# Reading an Antibody Interface on a Bacterial M15 Peptidase

## The sequences and the site

The target is a bacterial peptidase of the M15 family: MTMMLSPHFSLAEFQVTNTGLPNVAGPTARSRMTALCHEVLEPLREDLGQPVHVTSGYRSREVNEEVNGSKTSQHMAGEAADIAVDGAPARDIAAAIVRLGLPFDQVIWYDPERGGHVHVSYTSRWNPRRQVLHAPAAGGYTEGL

The binder is an antibody Fv, a heavy and a light variable domain, and it begins as: VH: QVQLQQSGAELVKPGASVKLSCKASGYSFTYRAIYWVKQRPGQGLEWIGEIYLYSLKTNFNEKFKSKATLTVDKSSSTAYMQLSSLTSEDSAVYYCTRIQAVGYWGQGTLVTVSA VL: DIQMTQSPASLSVSVGETVTITCRASENIGVLLAWYQQKQGKSPQLLVYAATILADGVPSRFSGSGSGTQYSLKINSLQSEDFGSYYCQHYKSPLRTFGGGTKLEIK

Backbone model:
Amino acid sequence: MTMMLSPHFSLAEFQVTNTGLPNVAGPTARSRMTALCHEVLEPLREDLGQPVHVTSGYRSREVNEEVNGSKTSQHMAGEAADIAVDGAPARDIAAAIVRLGLPFDQVIWYDPERGGHVHVSYTSRWNPRRQVLHAPAAGGYTEGL
Amino acid sequence: QVQLQQSGAELVKPGASVKLSCKASGYSFTYRAIYWVKQRPGQGLEWIGEIYLYSLKTNFNEKFKSKATLTVDKSSSTAYMQLSSLTSEDSAVYYCTRIQAVGYWGQGTLVTVSA
Amino acid sequence: DIQMTQSPASLSVSVGETVTITCRASENIGVLLAWYQQKQGKSPQLLVYAATILADGVPSRFSGSGSGTQYSLKINSLQSEDFGSYYCQHYKSPLRTFGGGTKLEIK
Repeated sequence: MTMMLSPHFSLAEFQVTNTGLPNVAGPTARSRMTALCHEVLEPLREDLGQPVHVTSGYRSREVNEEVNGSKTSQHMAGEAADIAVDGAPARDIAAAIVRLGLPFDQVIWYDPERGGHVHVSYTSRWNPRRQVLHAPAAGGYTEGL
Repeated sequence: QVQLQQSGAELVKPGASVKLSCKASGYSFTYRAIYWVKQRPGQGLEWIGEIYLYSLKTNFNEKFKSKATLTVDKSSSTAYMQLSSLTSEDSAVYYCTRIQAVGYWGQGTLVTVSA
Repeated sequence: DIQMTQSPASLSVSVGETVTITCRASENIGVLLAWYQQKQGKSPQLLVYAATILADGVPSRFSGSGSGTQYSLKINSLQSEDFGSYYCQHYKSPLRTFGGGTKLEIK
């Protein structure tokens, strides 16, 4: 049985992991993922007119440690997703998120050498940072598009 | 084609309230916030506040927190702003718009507060 | 609150000239800045978003630049249809504050 967080995003796809470790979101994380889907991912999908693929969603503590994630990662809180759109550069996806004025907390767009995806987060725990970062091939992070 | 159609001009007395409407058509009403802007004659734009259509969360300019109330009717794709305890300072054109990067501004509603 | 200081308040220029309007934010707003044009008697229209990206249908004579706290809108080779008022707006915080505006008049 596939539980849908929103019309086009399932709980199952948010819980996918290549680690082989348990990755089951509890009720609080599911509520947060639902909010991320409705406030950010669904409007983005509608604007782009094509599927938004969730390449990494919820991370249990065990999964997050295995992939060397930050101890404060928003993926563990159910607040973040790594996304991609076929045929769209990461910068264009990030620019659409900014153009639409979506209520994101953080957007990071990665050069192809670093995955070529976008990390996007939404939080109701505090006022959003609305931070936009670039992860260039050379490493580190810079602010902007 | 996306449109935001605003209600017609209002002539009201001081102390009264008025409820302005902003009806969306040609676009999904479900996912985007609506925000409202005030412009007095010959003056600049003032952001009043916004309402997110899924969560119904509102954010307000502090100046307008006690003046304006924002609501939505999802079934009619209409956002509303009620202005209370009107004074001459509330005489202005009021615009609705979807959050800034996309979409269309409404045509504006003139509110005139006169004794 | 993040304050936006826009300058100049008004500017008289001739058709064909180059115009630069500036906004300063009281704190870092990154790329979360928009520019709007409002012609007399009309609703505002988006010109630039994300500080530098032109909205659809905006002529290439318009350009936005800046990051952090300092931003500019440049109009190359001004046309008669470009006069009106221009506003910057940040959308970094939950608040969406406009700059004070710049009235662009034909000399």

Every structure and every outcome here comes from a structure prediction model, not from an experiment. Whether any of these designs really binds is unknown.

Binder residues carry the prefix H: or L: for their chain, and target residues are called target residues. Numbering simply counts along each chain.

The heavy chain faces an acidic, partly helical stretch of the target. H:Tyr31 lies against target Glu42 and Pro43, and H:Tyr54 against target His38 and Glu39. H:Tyr52 covers target Pro103, while the CDR-H3 loop reaches target Arg99 and Gly101. The light chain covers a patch that is both greasy and basic. L:Leu32 sits among target Val98, Phe104 and Arg130, L:Tyr91 meets the same valine and arginine, and L:Lys92 hydrogen-bonds to the backbone of target Arg129.

## Around target Arg99, Pro103 and His38

L:Tyr49, a framework residue, rests its ring on target Arg99. What does the mutation L:Tyr49Ile do, trading that ring for a smaller, purely greasy side chain?

The candidate scores level with the best design so far, which stays as it is. The isoleucine still lies against target Arg99, and L:Val31 picks up target Leu145, while H:Val102 and L:Leu32 each lose a contact. Greasy bulk is probably enough here without the ring.

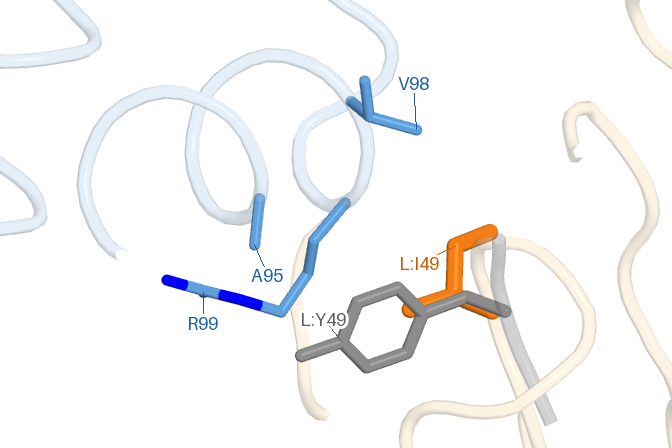
Close-up of L:Tyr49Ile, old side chain gray and new one orange, with target Ala95, Val98 and Arg99 in blue. These views use one predicted model apiece and draw its polar contacts as dashes; only those that persist from model to model count as bonds in the text.

H:Tyr52 in CDR-H2 covers target Pro103. Does H:Tyr52Ile, which removes both the ring and its hydroxyl, matter?

Hardly: the score is about the same, and the design is not carried forward. The isoleucine leaves the proline and only brushes target Glu39, but H:Tyr54 gains a hydrogen bond to target His38. That gain may offset the loss.

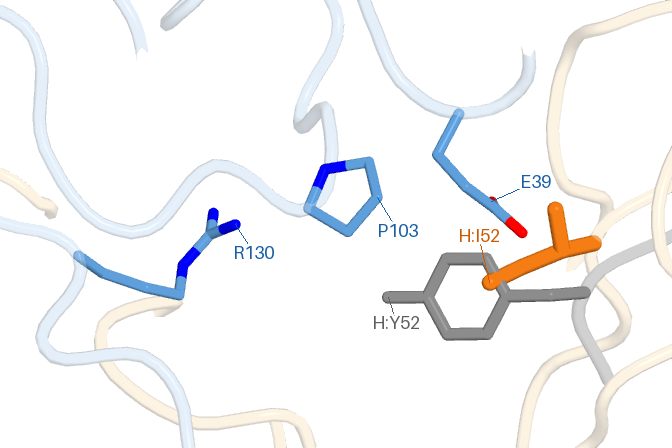
Close-up of H:Tyr52Ile, with target Glu39, Pro103 and Arg130.

Two mutations now come together. H:Val102Phe enlarges a CDR-H3 residue that touches target Arg99. L:Tyr91Phe strips the hydroxyl from a CDR-L3 residue that lies on target Val98 and hydrogen-bonds to target Arg130 through its own backbone. Can the pair improve the fit?

The candidate ranks even with the best design so far, so nothing changes. H:Phe102 finds no lasting partner on the target. L:Phe91 loses target Val98 but keeps the backbone hydrogen bond, as it can, since that bond does not involve the side chain.

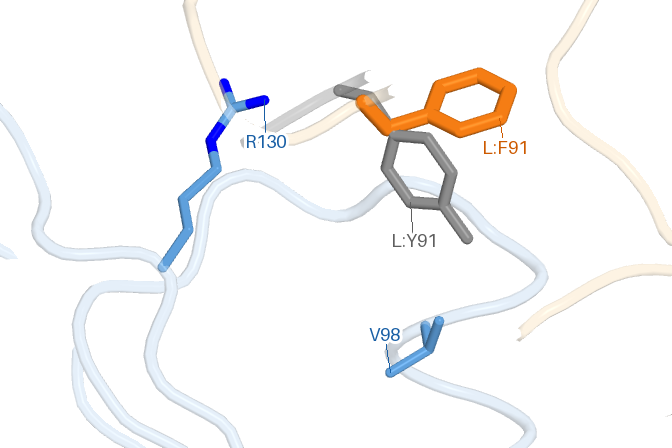
Close-up of L:Tyr91Phe, with target Val98 and Arg130.

What if H:Tyr54, lying on target His38 and Glu39, becomes leucine, while L:Arg96, a positive charge close to the like charge of target Arg130, becomes lysine? The mutations are H:Tyr54Leu and L:Arg96Lys.

Again the score is roughly equal, and the best design so far stands. H:Leu54 holds on to target His38 but lets go of Glu39, and L:Lys96 makes no lasting contact. Leucine's greasy bulk may cover part of the tyrosine's role, though the paired change on the light chain blurs the reading.

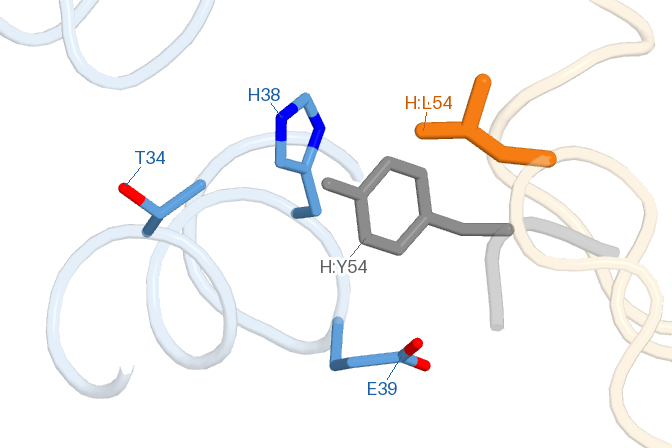
Close-up of H:Tyr54Leu, with target Thr34, His38 and Glu39.

## CDR-L2, the acidic helix and target Arg129

L:Ala50 in CDR-L2 only grazes target Val98 and Leu145. Would L:Ala50Met, a longer greasy side chain, fill the space better?

No: the candidate scores far below the best design so far and is dropped. The model cannot place the methionine with any confidence, so there are no new contacts to read. The likeliest reason is size, with too little room for a long side chain.

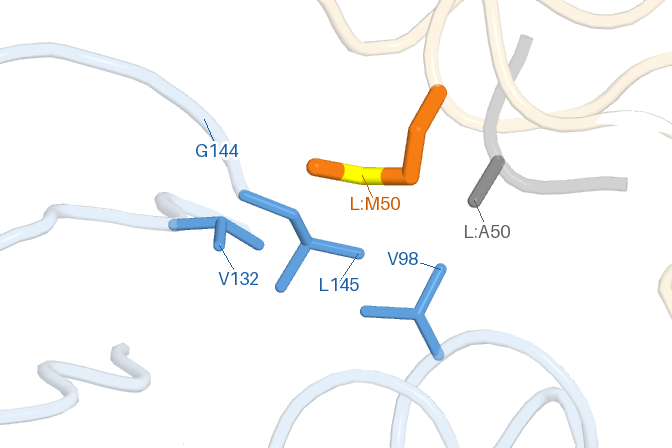
Close-up of L:Ala50Met, with target Val98, Val132, Gly144 and Leu145.

Both heavy-chain tyrosines near the helix change next. H:Tyr31Ser shrinks the residue against target Glu42 and Pro43, and H:Tyr54Arg puts a positive charge where a ring lay on target His38 and Glu39. Can charge make up for lost aromatic surface?

The score falls far below, and the best design so far is kept. H:Ser31 retains only target Pro43 and H:Arg54 only target His38. Nearby, H:Ser55 loses its hydrogen bond to target Glu39 and H:Val102 its contact with target Arg99. Lost aromatic surface is a plausible cause, but the pair cannot be separated.

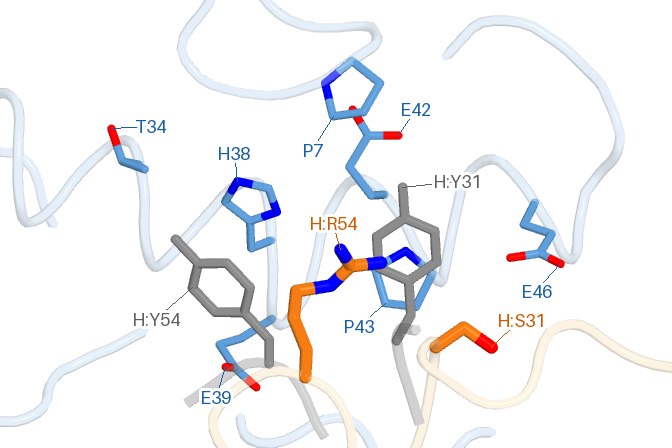
Close-up of H:Tyr31Ser and H:Tyr54Arg, with target Pro7, Thr34, His38, Glu39, Glu42, Pro43 and Glu46.

How does position 52 take a charge? H:Tyr52Arg replaces the ring on target Pro103, and L:Ser93Lys lengthens a residue that merely skims target Arg130.

The result is a near tie, and the best design so far remains. H:Arg52 still lies on the proline, while L:Lys93 settles on nothing and H:Ser55 loses its bond to target Glu39. The long arginine can probably cover the proline much as tyrosine did.

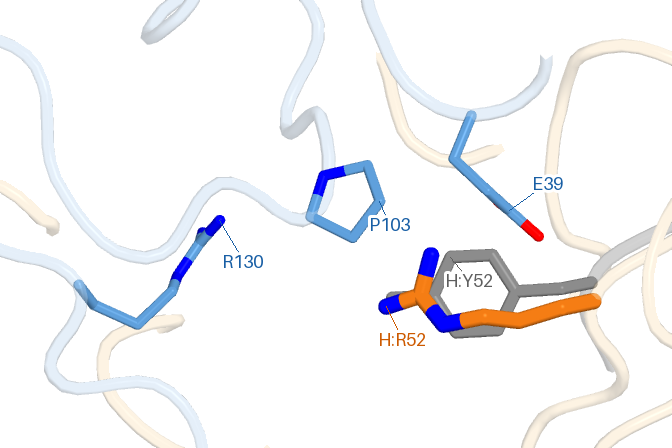
Close-up of H:Tyr52Arg, with target Glu39, Pro103 and Arg130.

L:Lys92 uses its side chain to hydrogen-bond to the backbone of target Arg129. With two target arginines close by, would the opposite charge of L:Lys92Asp do better?

It scores far below, and the lysine stays. The aspartate has no reliable modelled position, so its contacts cannot be judged. Being shorter as well as oppositely charged, it probably cannot replace the lysine's bond.

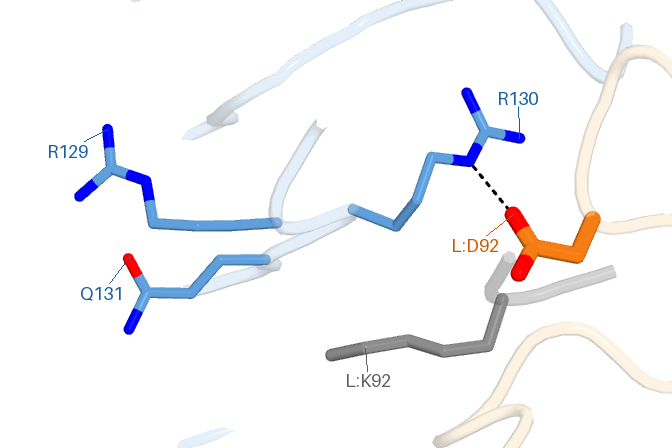
Close-up of L:Lys92Asp, with target Arg129, Arg130 and Gln131.

## From CDR-H1 across to target Val98 and Arg130

H:Ala33 in CDR-H1 has no lasting contact with the target. What happens when H:Ala33Trp puts a large aromatic ring there?

This candidate scores above the best design so far and replaces it, so the tryptophan is carried forward. The new ring itself only skims target Glu39 and Pro103. Its neighbors change more: H:Tyr31 reaches target His38, and H:Tyr52 swaps target Pro103 for Glu39 and a side-chain hydrogen bond to the backbone of His38. Contacts from H:Ser55 and H:Val102 are lost. The benefit may therefore be indirect, with the bulky ring resettling the tyrosines around it.

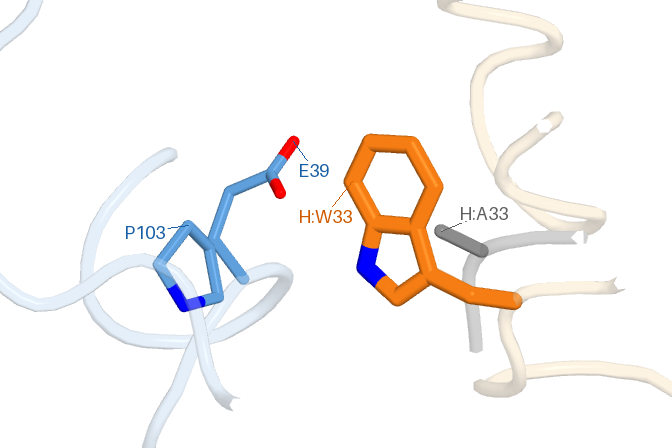
Close-up of H:Ala33Trp, with target Glu39 and Pro103.

In this new background H:Tyr54 both lies on target His38 and hydrogen-bonds to it, and L:Leu32 sits among target Val98, Phe104 and Arg130. Can H:Tyr54Arg and L:Leu32Thr, both more polar, hold those places?

The candidate lands far below, and the best design so far is unchanged. Neither new side chain is placed with confidence. Threonine is smaller and more polar than leucine, a poor match for a greasy pocket, but the two mutations cannot be told apart.

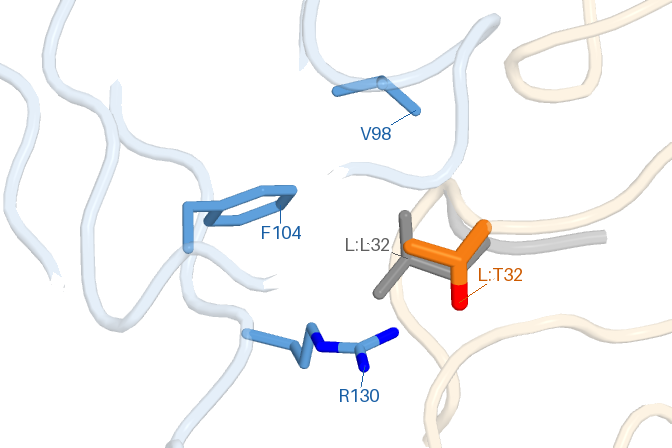
Close-up of L:Leu32Thr, with target Val98, Phe104 and Arg130.

A gentler change at the same light-chain position is L:Leu32Ile. It arrives with L:Lys92Asp, which removes a lysine now touching target Arg130 as well as bonding to the Arg129 backbone. Could a fresh charge pair pay for the lost lysine?

Not by this prediction: the score is below the best design so far, which stays. L:Asp92 does form a salt bridge with target Arg130, and H:Tyr31 gains target Pro7 and Glu46. But L:Ile32 loses target Val98, and L:Tyr91 loses its backbone bond. The salt bridge apparently does not repay what is lost, though the share of each mutation is unknown.

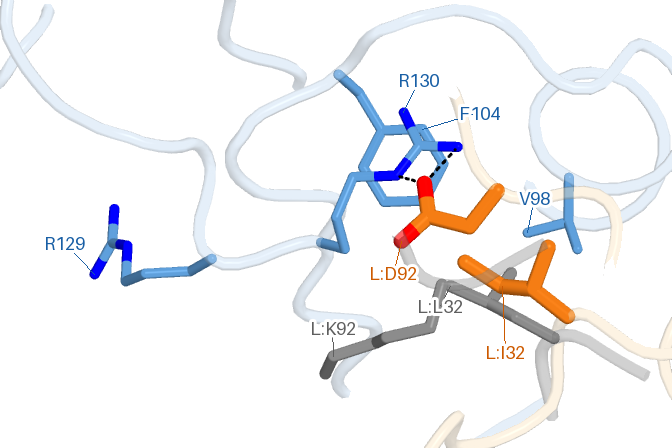
Close-up of L:Leu32Ile and L:Lys92Asp, with target Val98, Phe104, Arg129 and Arg130.

Now H:Tyr54, with its ring and hydrogen bond on target His38, changes alone. Is the small, polar side chain of H:Tyr54Thr enough?

It is not; the score drops far below, and the tyrosine is retained. The threonine just reaches target His38, and the hydrogen bond is gone. Too little surface is the probable reason.

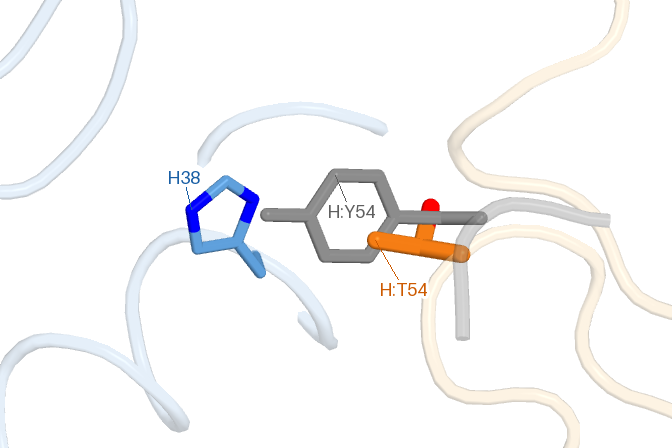
Close-up of H:Tyr54Thr, with target His38.

## The light-chain loops and target Glu46

L:Val31 in CDR-L1 nestles against target Val132 and Leu145. Does the larger ring of L:Val31Phe cover more?

The candidate scores below the best design so far, and the valine stays. The phenylalanine lies on target Glu143 and Gly144 instead, giving up both greasy partners. The ring is probably too large to sit where the valine did.

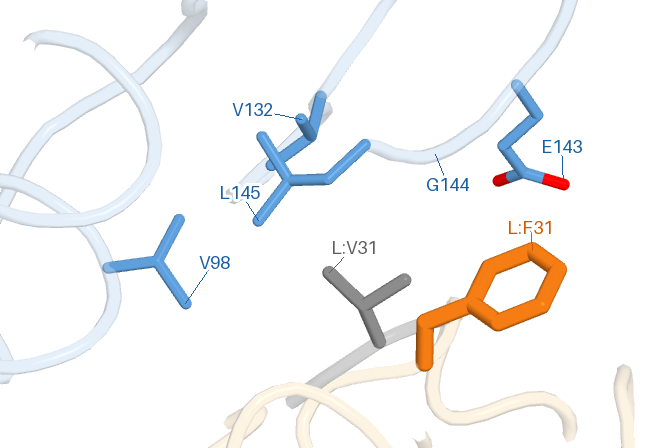
Close-up of L:Val31Phe, with target Val98, Val132, Glu143, Gly144 and Leu145.

Two CDR-L3 mutations come next. L:Tyr91Ser removes the ring that lies on target Val98, and L:Pro94Tyr adds one where the proline has no lasting contact. Is this a fair trade?

It scores above the best design so far, and both mutations are carried forward. L:Ser91 keeps the backbone hydrogen bond to target Arg130, and L:Lys92 now bonds to that residue's backbone through its side chain. L:Tyr94 finds no lasting partner, and contacts are lost elsewhere. The contacts do not explain the gain, and neither mutation can claim it alone.

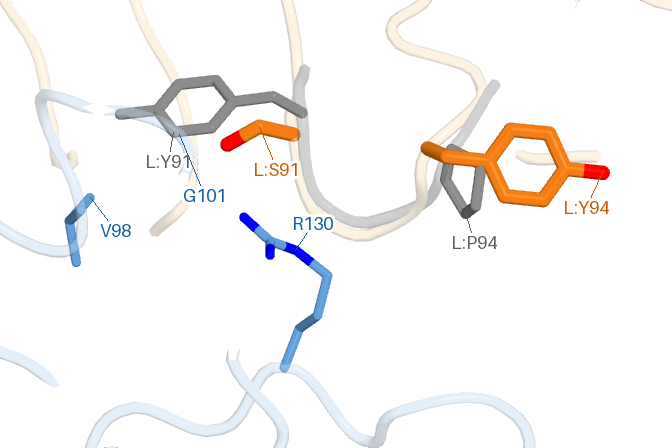
Close-up of L:Tyr91Ser and L:Pro94Tyr, with target Val98, Gly101 and Arg130.

H:Arg32 in CDR-H1 forms a salt bridge with target Glu46, and L:Gly30 brushes target Glu143. What follows from H:Arg32Phe together with L:Gly30Thr?

The pair scores below, leaving the best design so far in place. H:Phe32 makes no lasting contact, while L:Thr30 now lies on target Glu143. Losing a charge pair on an acidic surface is the likelier cause, but the pairing leaves doubt.

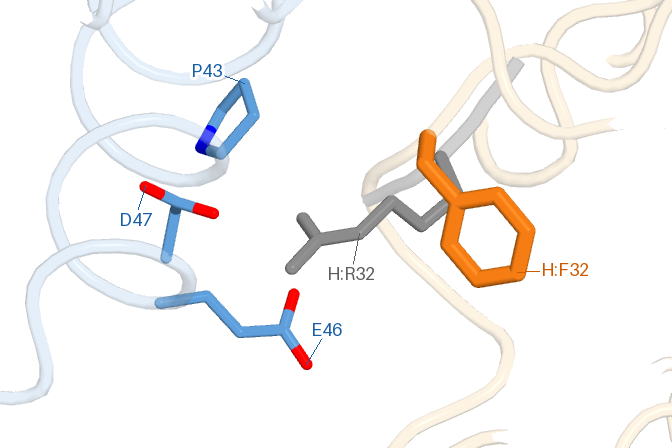
Close-up of H:Arg32Phe, with target Pro43, Glu46 and Asp47.

L:Ile53 in CDR-L2 lightly touches target Arg91, Ala95 and Leu145. Does L:Ile53Leu, a same-sized greasy swap, change anything?

The two score alike, and the isoleucine is kept. The leucine grazes the same three residues, as expected for side chains so similar.

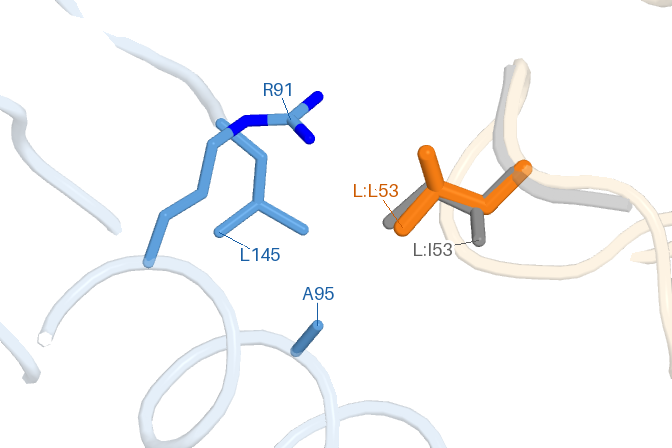
Close-up of L:Ile53Leu, with target Arg91, Ala95 and Leu145.

The best design overall carries H:Ala33Trp, L:Tyr91Ser and L:Pro94Tyr, and is predicted to score far above the starting design: VH: QVQLQQSGAELVKPGASVKLSCKASGYSFTYRWIYWVKQRPGQGLEWIGEIYLYSLKTNFNEKFKSKATLTVDKSSSTAYMQLSSLTSEDSAVYYCTRIQAVGYWGQGTLVTVSA VL: DIQMTQSPASLSVSVGETVTITCRASENIGVLLAWYQQKQGKSPQLLVYAATILADGVPSRFSGSGSGTQYSLKINSLQSEDFGSYYCQHSKSYLRTFGGGTKLEIK

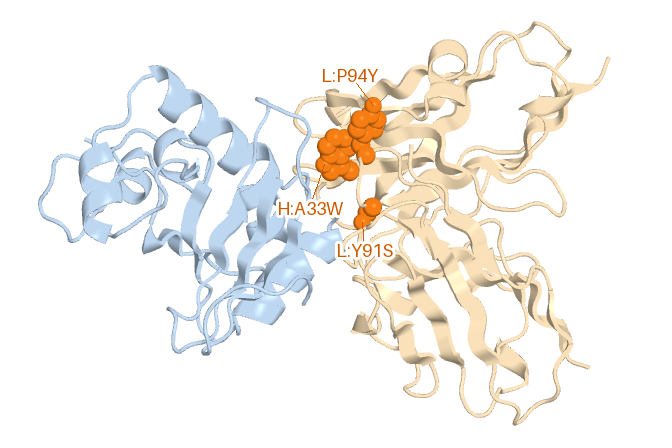
The whole final complex, with the target pale blue, the binder pale orange, and the side chains that differ from the start as orange spheres.

## What this target wants from a binder

On the heavy side, the predictions favor aromatic surface over the target's acidic helix. Position H:54 wants tyrosine on target His38. Threonine alone fails badly, arginine appears only in pairs that fail badly, and leucine passed only before H:Trp33 was present, alongside another change. H:Tyr31 is best kept, though its only test was a paired one. H:Trp33 helps, seemingly through its neighbors. H:Arg32 suits target Glu46, with some doubt. Position H:52 looked tolerant, but it was not retested once H:Trp33 gave its tyrosine new contacts.

On the light side, the predictions favor a lysine at L:92, long enough to bond to the backbone of target Arg129 and Arg130; aspartate lost ground both times, even with a salt bridge. L:Leu32 suits the greasy pocket by target Val98 and Phe104, although its replacements were never tested alone. L:31 wants something compact and greasy like valine, and L:50 something small. L:49 and L:53 accept similar greasy side chains. At L:91 the backbone bond survives every side chain tried except when its neighbors L:32 and L:92 change, so the ring seems dispensable. Serine there, together with L:Tyr94, is favored as a pair.

What to avoid, then, is bulk at L:50 or L:31, small or charged replacements at H:54, and an acid at L:92.